Mutating a nanobody against a RelE/StbE family toxin

The target was an addiction module toxin of the RelE/StbE family, from Spirosomataceae.

Target sequence: MRIYTRGTLRTFWDHHPDARPALEFWHDAVEKNSFQNPNEVIRFFKNADTVGNSRIVFNITHNKYRLIAKFEYERQLVFVRFIGSHKEYDKITDIKNI

Starting nanobody, numbered sequentially along the chain: EVQLVESGGGLVQPGGSLTLSCAASGFTDGIIGMAWYRQAPGKKRELVAGVFFNGITIYMDSVKGRFTISRDNAKNSVYLQMNSLRAEDTAVYYCAAFSSSREYDLTLYWGQGTLVTVSS

The predicted pose of the binder on its target:
């Protein structure tokens, strides 16, 4: 699937170097796979949460950071909607529309 | 818990070949990929090659066509066949495993490293 964007992830891990290995793995896994539905994503990553409106939440680096991505399976596109600390994530009031 | 043990490092001439091995041991539920990283003196650790549990592989550009990563699922082992070695490949090579815990957390485990020296 194509990711919009790797630059968003790179900007984050430049300021949070401990997130880089897990985020690079996530990016490479998504880029190299052609997931067809949410169940395939969850099966591959084994412990991702769906939050509605085609969004999936990933815990990064011992739950220190959260990543929200929107998966458009028909177009094979993935949009990074949020990457931040656990505390910043907890302030989101409507995560399915972020 | 995962323990990773690397082997196969050593001294080799330019143009030579080595095979690195990494064995994962312990209770390893949730391993979703294994990889080799390397770190040369004074440089940051960099991804060399990886393999996901579904068999998909990744390589850094400078090693494509020279290095081959493979996995033995029965042994929870990963191998790096290194051909056409160059002085720039001199580094400590680290095995890594990517695991997902029940807490929805992508966690990275590291081996201790094995030294590869390419010198005439």
């Amino acid at each position: 699937m194509r990711i919009y964007t790797r630059g968003t992830l790179r900007t984050f891990w430049d300021h949070h170097p401990d997130a880089r290995p897990a985020l690079e793995f996530w990016h490479d896994a998504v880029e190299k796979n052609s997931f067809q539905n949410p169940n395939e994503v969850i099966r591959f990553f084994k412990n991702a949460d769906t939050v509605g409106n085609s969004r999936i939440v990933f815990n990064i680096t011992h739950n220190k950071y959260r990543l929200i991505a929107k998966f458009e399976y028909e177009r094979q596109l993935v949009f990074v909607r949020f990457i931040g600390s656990h505390k910043e994530y907890d302030k989101i009031t409507d995560i399915k529309n972020i | 818990e995962v323990q990773l043990v690397e082997s196969g490092g050593g001294l080799v001439q330019p143009g030579g070949s080595l095979t690195l091995s990494c064995a994962a041991s312990g209770f390893t539920d949730g391993i979703i990929g294994m990889a080799w990283y390397r770190q040369a003196p004074g440089k940051k650790r960099e991804l060399v090659a990886g393999v996901f549990f579904n068999g998909i592989t990744i390589y850094m550009d400078s090693v494509k066509g020279r290095f081959t990563i493979s996995r033995d699922n029965a042994k929870n082992s990963v191998y790096l066949q290194m051909n056409s070695l160059r002085a720039e490949d001199t580094a400590v090579y680290y095995c890594a495993a990517f695991s997902s815990s029940r807490e929805y957390d992508l966690t990275l485990y590291w081996g201790q490293g094995t030294l590869v020296t390419v010198s005439s």

All structures and binding outcomes here were predicted by a computer model, and none was measured in an experiment.

The first variant changed the binder's Ile56 to Arg, and its predicted binding was weaker than that of the starting design. Ile56, in CDR2, had rested against the target's Lys32 and Asn33, whereas the arginine variant could not be placed with confidence. A positive charge beside Lys32 may have been unwelcome. The starting sequence remained the working design.

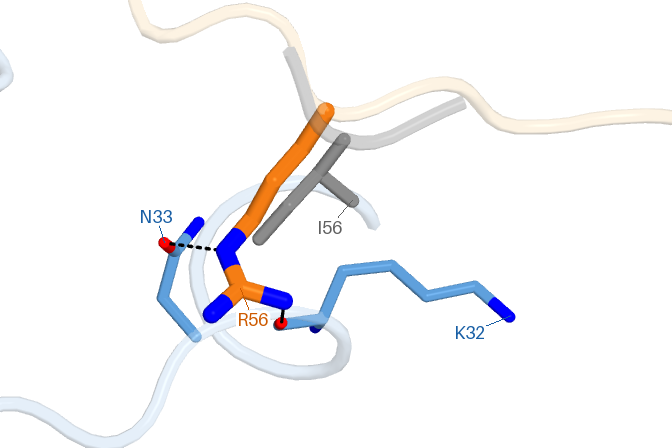
Ile56 to Arg beside the target's Lys32 and Asn33, with the old side chain in gray, the new one in orange and target residues in blue. These views use one predicted model apiece and draw its polar contacts as dashes; only those that persist from model to model count as bonds in the text.

Mutating Ile56 to Leu appeared neutral in the prediction. Leucine met the same target residues, Lys32 and Asn33, although elsewhere the binder's Leu106 lost contact with the target's Phe45. Either branched hydrocarbon seemed to suit this spot, perhaps by lying along the nonpolar stem of the lysine. Ile56 stayed.

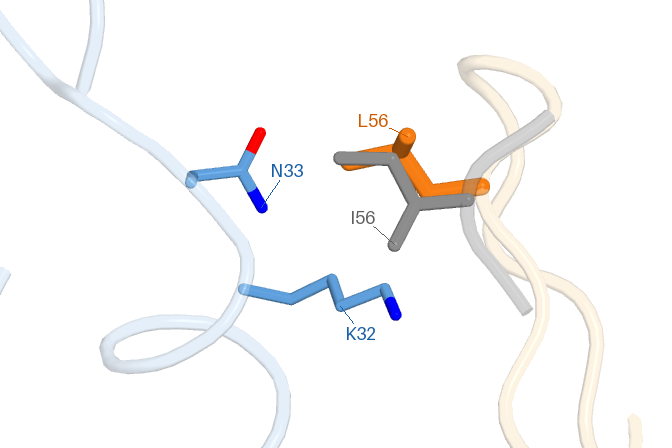
Ile56 to Leu, with the target's Lys32 and Asn33.

In the Ile32 to His variant, the modelled interaction with the target was weakened. This CDR1 isoleucine had sat against the target's Phe25 and Lys46, and with histidine no reliable binding arrangement emerged. A flat, polar ring was probably a poorer partner for Phe25 than a compact hydrocarbon. The mutation was dropped.

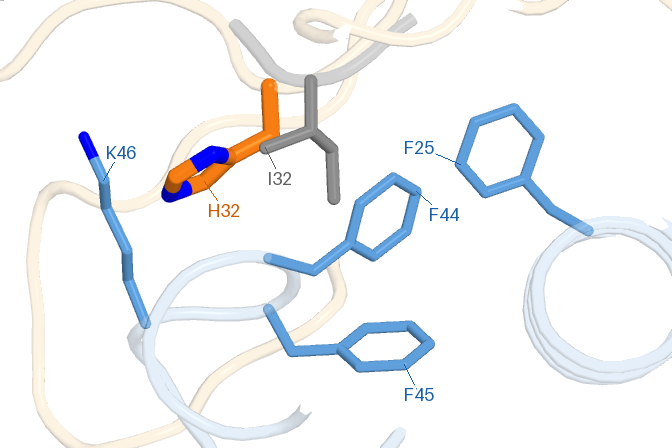
Ile32 to His, with the target's Phe25, Phe44, Phe45 and Lys46.

For Phe52 to Asn, the predicted outcome was a loss of affinity. Phe52, in CDR2, had spread its ring across a helical patch of the target made of Phe25, Asp28, Ala29 and Phe44. The variant's position on the target was uncertain, but a small polar amide would be expected to cover those aromatic rings poorly. Phe52 was retained.

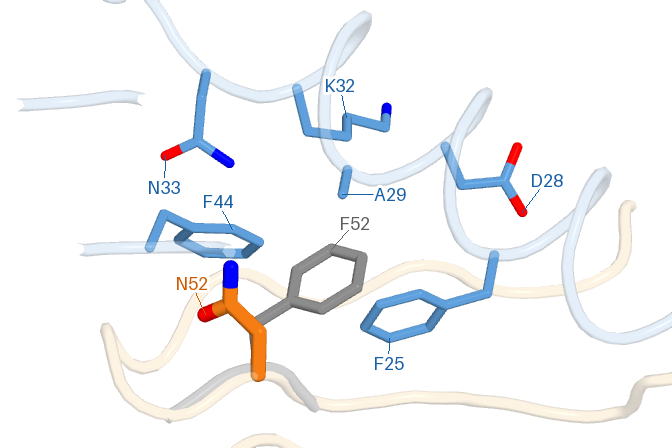
Phe52 to Asn, overlaid on the earlier design's pose, with the target's Phe25, Asp28, Ala29, Lys32, Asn33 and Phe44.

Changing Leu108 to Thr was judged neutral for predicted binding. Both side chains at this CDR3 position touched the target's Pro21, suggesting that a smaller, more polar residue could do the same job. The binder's Leu106 again slipped away from the target's Phe45 at no evident cost. The working design kept Leu108.

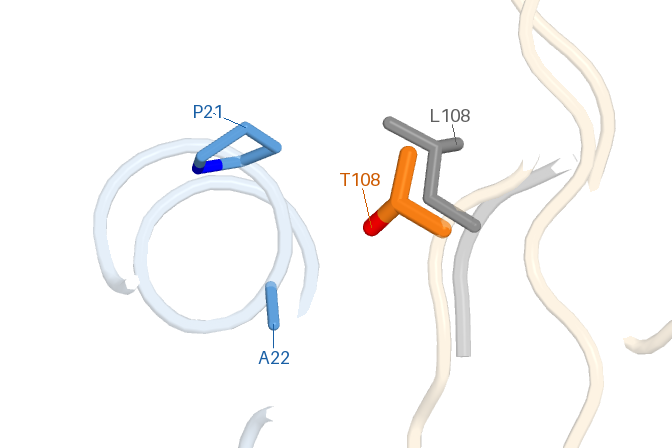
Leu108 to Thr, with the target's Pro21 and Ala22.

The next variant took Ile32 to Met, and its computed binding was weaker than that of the working design. Isoleucine's contacts with the target's Phe25 and Lys46 gave way to a complex too uncertain to interpret. Methionine is hydrophobic too, so polarity alone could not account for both results here. The site may prefer the short, branched shape that histidine and methionine both lack. Ile32 stayed.

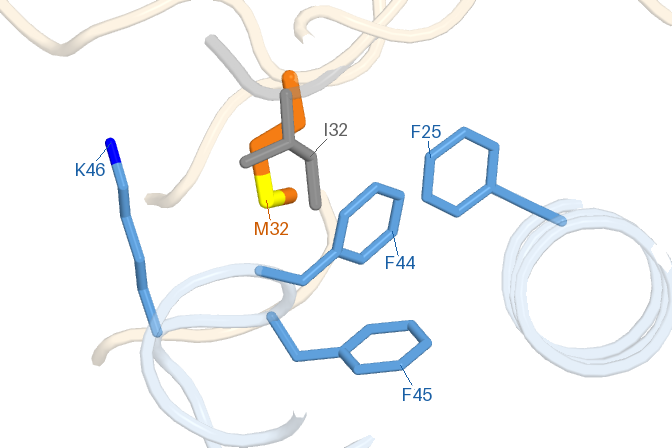
Ile32 to Met, with the target's Phe25, Phe44, Phe45 and Lys46.

According to the model, Asp105 to Gly appeared to boost binding. The CDR3 aspartate had hydrogen bonded to the backbone of the target's Thr61, His62 and Asn63 and leaned on His62, while glycine only grazed Asn47, Asn59 and Asn63. The binder's Leu106 also lost its contact with the target's Phe45. Next door, however, the binder's Tyr104 gained backbone-to-backbone hydrogen bonds with His62 and Asn63. Small, flexible glycine plausibly let CDR3 settle directly against the target loop that the aspartate had occupied. Gly105 joined the working design.

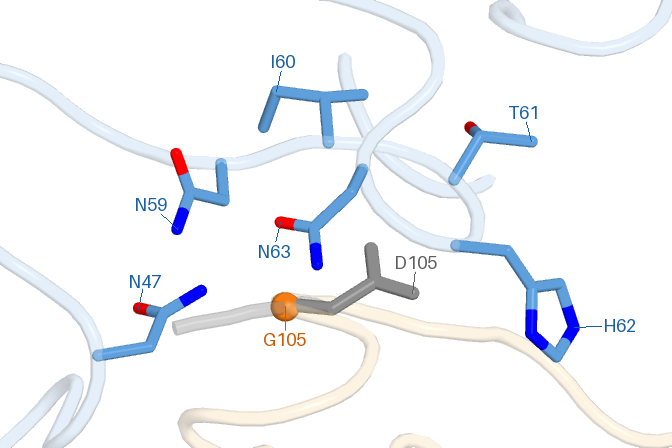
Asp105 to Gly, with the target's Asn47 and the stretch from Asn59 to Asn63.

In the Phe52 to Gly variant, the predicted interaction was greatly weakened. In the working design, this ring touched the target's Phe25, Asp28, Ala29, Lys32 and Phe44, and without it the model found no convincing complex. As with asparagine, the likely cause was the loss of a broad hydrophobic surface, here with nothing to replace it. The mutation was discarded.

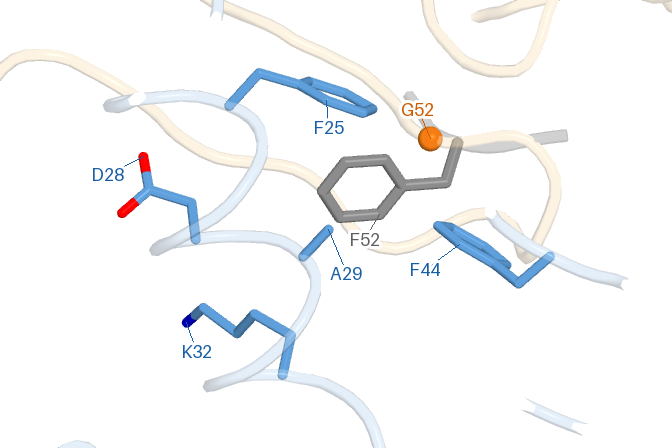
Phe52 to Gly, with the target's Phe25, Asp28, Ala29, Lys32 and Phe44.

For Tyr104 to Arg, the prediction was essentially no change in affinity. Arginine kept this CDR3 position's backbone hydrogen bonds to the target's His62 and Asn63, and lay against His62 as tyrosine had. The backbone of the binder's Arg102 gained a hydrogen bond to the target's Asn59, without a clear benefit. Tyr104 remained.

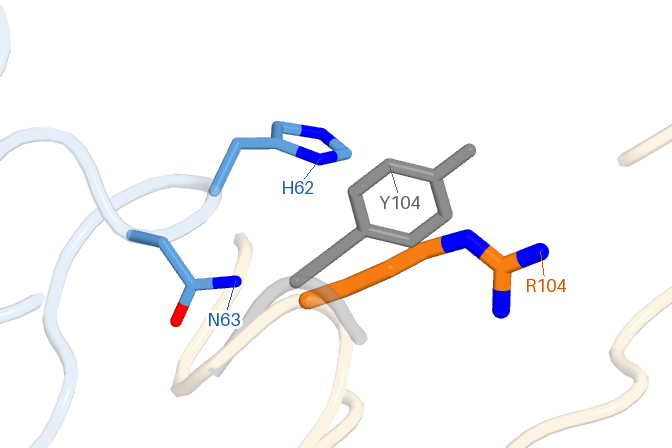
Tyr104 to Arg, with the target's His62 and Asn63.

The computed verdict on Tyr104 to Asp was neutral for binding. Aspartate gave up the packing against the target's His62 but held the backbone bonds to His62 and Asn63, while the binder's Leu106 picked up the target's Trp26. With either charge tolerated, position 104 seemed to work mainly through its backbone. The working design was unchanged.

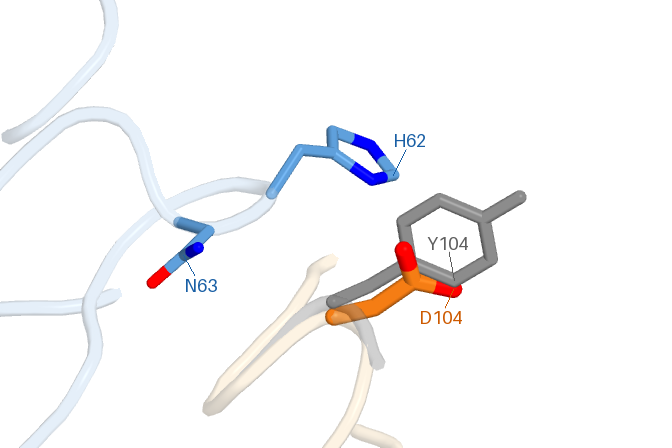
Tyr104 to Asp, with the target's His62 and Asn63.

Another variant changed Arg102 to Ser, and its predicted binding was on par with that of the working design. The CDR3 arginine had formed a salt bridge with the target's Asp49, whereas serine merely brushed Asn47 and Asn63. Salt bridges open to water often contribute little net energy, which might explain why this one was dispensable. Arg102 was kept.

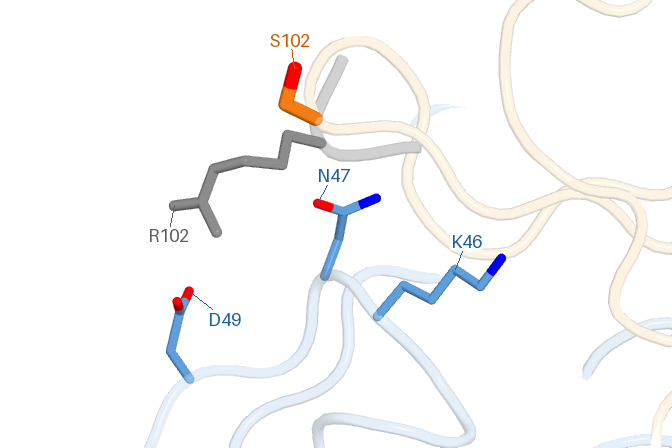
Arg102 to Ser, with the target's Lys46, Asn47 and Asp49.

In the model, Tyr104 to Phe appeared to be neutral. Removing the hydroxyl left both the packing on the target's His62 and the backbone bonds to His62 and Asn63 intact, again suggesting that the side chain mattered little. Tyrosine stayed in place.

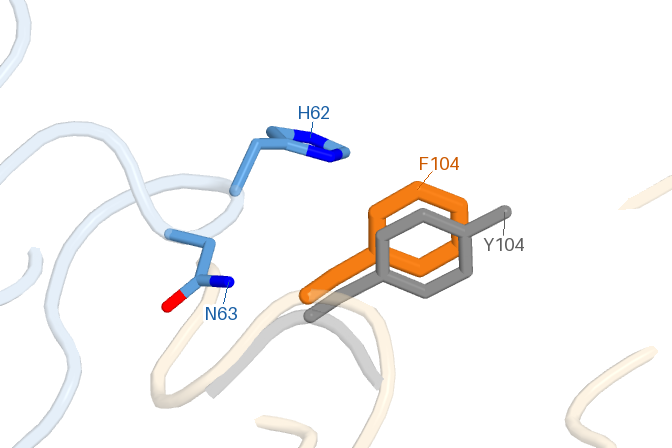
Tyr104 to Phe, with the target's His62 and Asn63.

In the Ser100 to Asn variant, the predicted interaction was strengthened. This CDR3 serine had hydrogen bonded to the backbone of the target's Phe45 and to Asn47. Asparagine reached the backbones of both residues, and its own backbone also bonded to Asn47. Elsewhere, the binder's Ile32 gained contact with the target's Phe45, as did the binder's Leu106 with the target's Trp26. The longer amide, able both to donate and to accept hydrogen bonds, probably matched this stretch of backbone better. Asn100 was carried forward alongside Gly105.

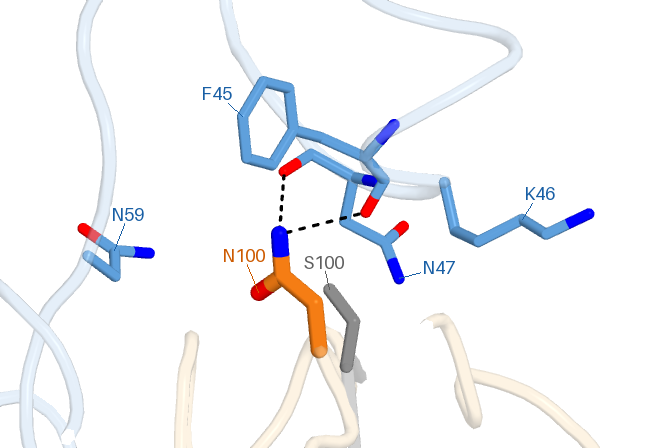
Ser100 to Asn, with the target's Phe45, Lys46, Asn47 and Asn59.

For Phe98 to Ala, the predicted outcome was a large gain of affinity. Alanine, near the start of CDR3, still touched the target's Phe25 as phenylalanine had, and other binder residues made new contacts. Leu108 reached Phe25, the framework residue Trp110 met the target's Pro21, and the Gly105 backbone hydrogen bonded to the target's Asn63. The bulky ring may have acted as a wedge, holding its neighbors away from the target helix. Ala98 entered the working design.

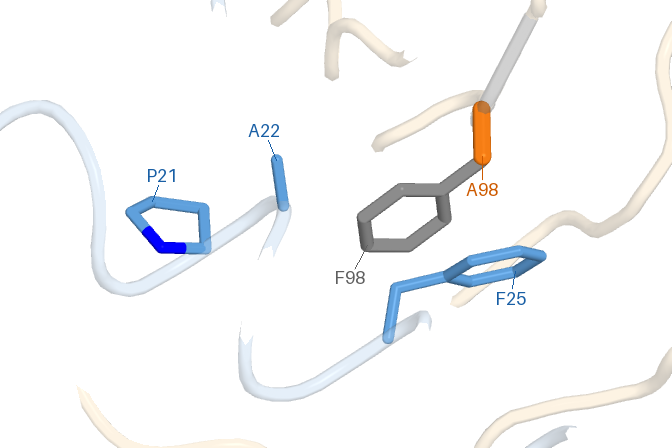
Phe98 to Ala, with the target's Pro21, Ala22 and Phe25.

Changing Gly105 to Leu was predicted to be strongly destabilizing for binding. Leucine pressed against the target's Asn47, and glycine's backbone bond to Asn63 disappeared. The binder's Asn100 switched its hydrogen bond from the backbone of the target's Phe45 to that of Lys46. Farther off, the binder's Ile32 traded the target's Lys46 for Phe44, and its Phe52 lost the target's Lys32. Taken with the aspartate result, this suggested that a sizeable side chain at 105 disturbs how the loop sits. Gly105 was retained.

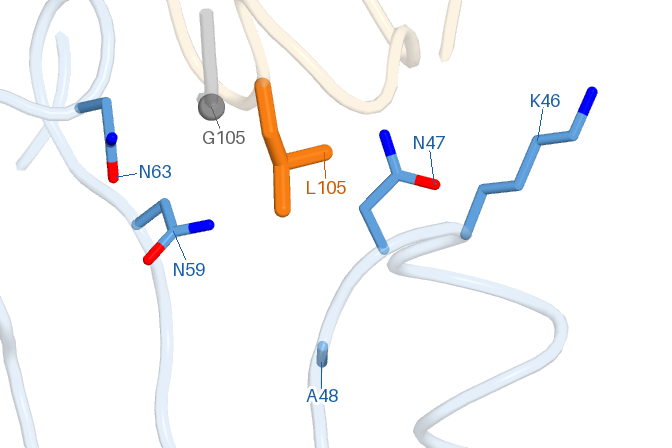
Gly105 to Leu, with the target's Lys46, Asn47, Ala48, Asn59 and Asn63.

With Leu106 mutated to Ser, computed binding was far weaker than that of the working design. This CDR3 leucine had nestled among the target's Ala22, Phe25, Trp26 and Ile60 while its backbone paired with those of Asn59 and Thr61. The serine variant yielded no trustworthy placement. A small hydroxyl group would presumably leave that hydrophobic pocket unfilled and the loop without an anchor. Leu106 stayed.

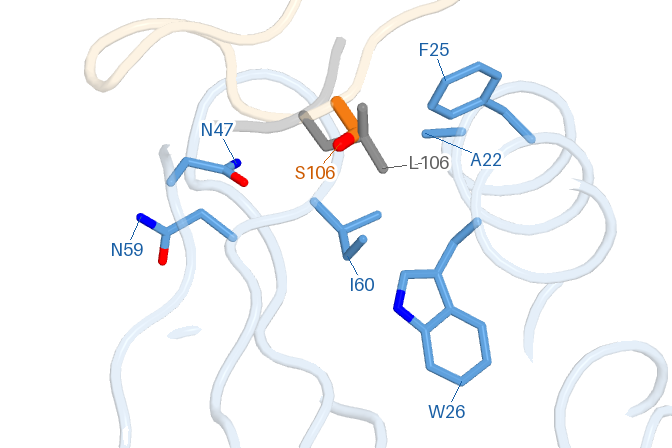
Leu106 to Ser, with the target's Ala22, Phe25, Trp26, Asn47, Asn59 and Ile60.

The best design overall combined Asp105 to Gly, Ser100 to Asn and Phe98 to Ala. It was predicted to bind far better than the starting nanobody, and its interface was modelled with confidence.

Final sequence: EVQLVESGGGLVQPGGSLTLSCAASGFTDGIIGMAWYRQAPGKKRELVAGVFFNGITIYMDSVKGRFTISRDNAKNSVYLQMNSLRAEDTAVYYCAAASNSREYGLTLYWGQGTLVTVSS

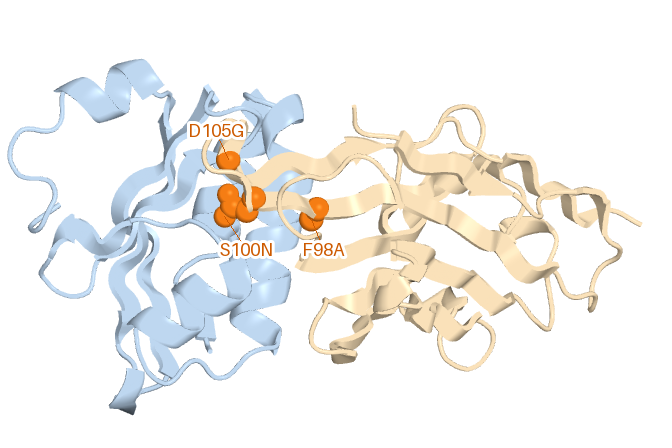
The whole final complex, with the target in pale blue, the binder in pale orange and the side chains that differ from the start as orange spheres.

Against this target, the predictions favored well-fitted hydrophobic side chains around the target's Phe25. On the binder, that meant an aromatic ring at 52 extending to the target's Phe44, a compact isoleucine at 32, and a leucine at 106 reaching the target's Trp26 and Ile60. They also favored a CDR3 able to lie close, with small alanine at 98, glycine at 105, and asparagine at 100 to bond with the backbone of the target's Phe45 and Asn47. Binder position 104 appeared to contribute through its backbone and accepted varied side chains, 102 and 108 tolerated the smaller polar residues tried, and 56 took either isoleucine or leucine.

The choices to avoid in the binder, by the same predictions, were small or polar replacements at 52 and 106, histidine or methionine at 32, arginine at 56 beside the target's Lys32, and bulk at 98 or 105, even when the larger side chain made contacts of its own.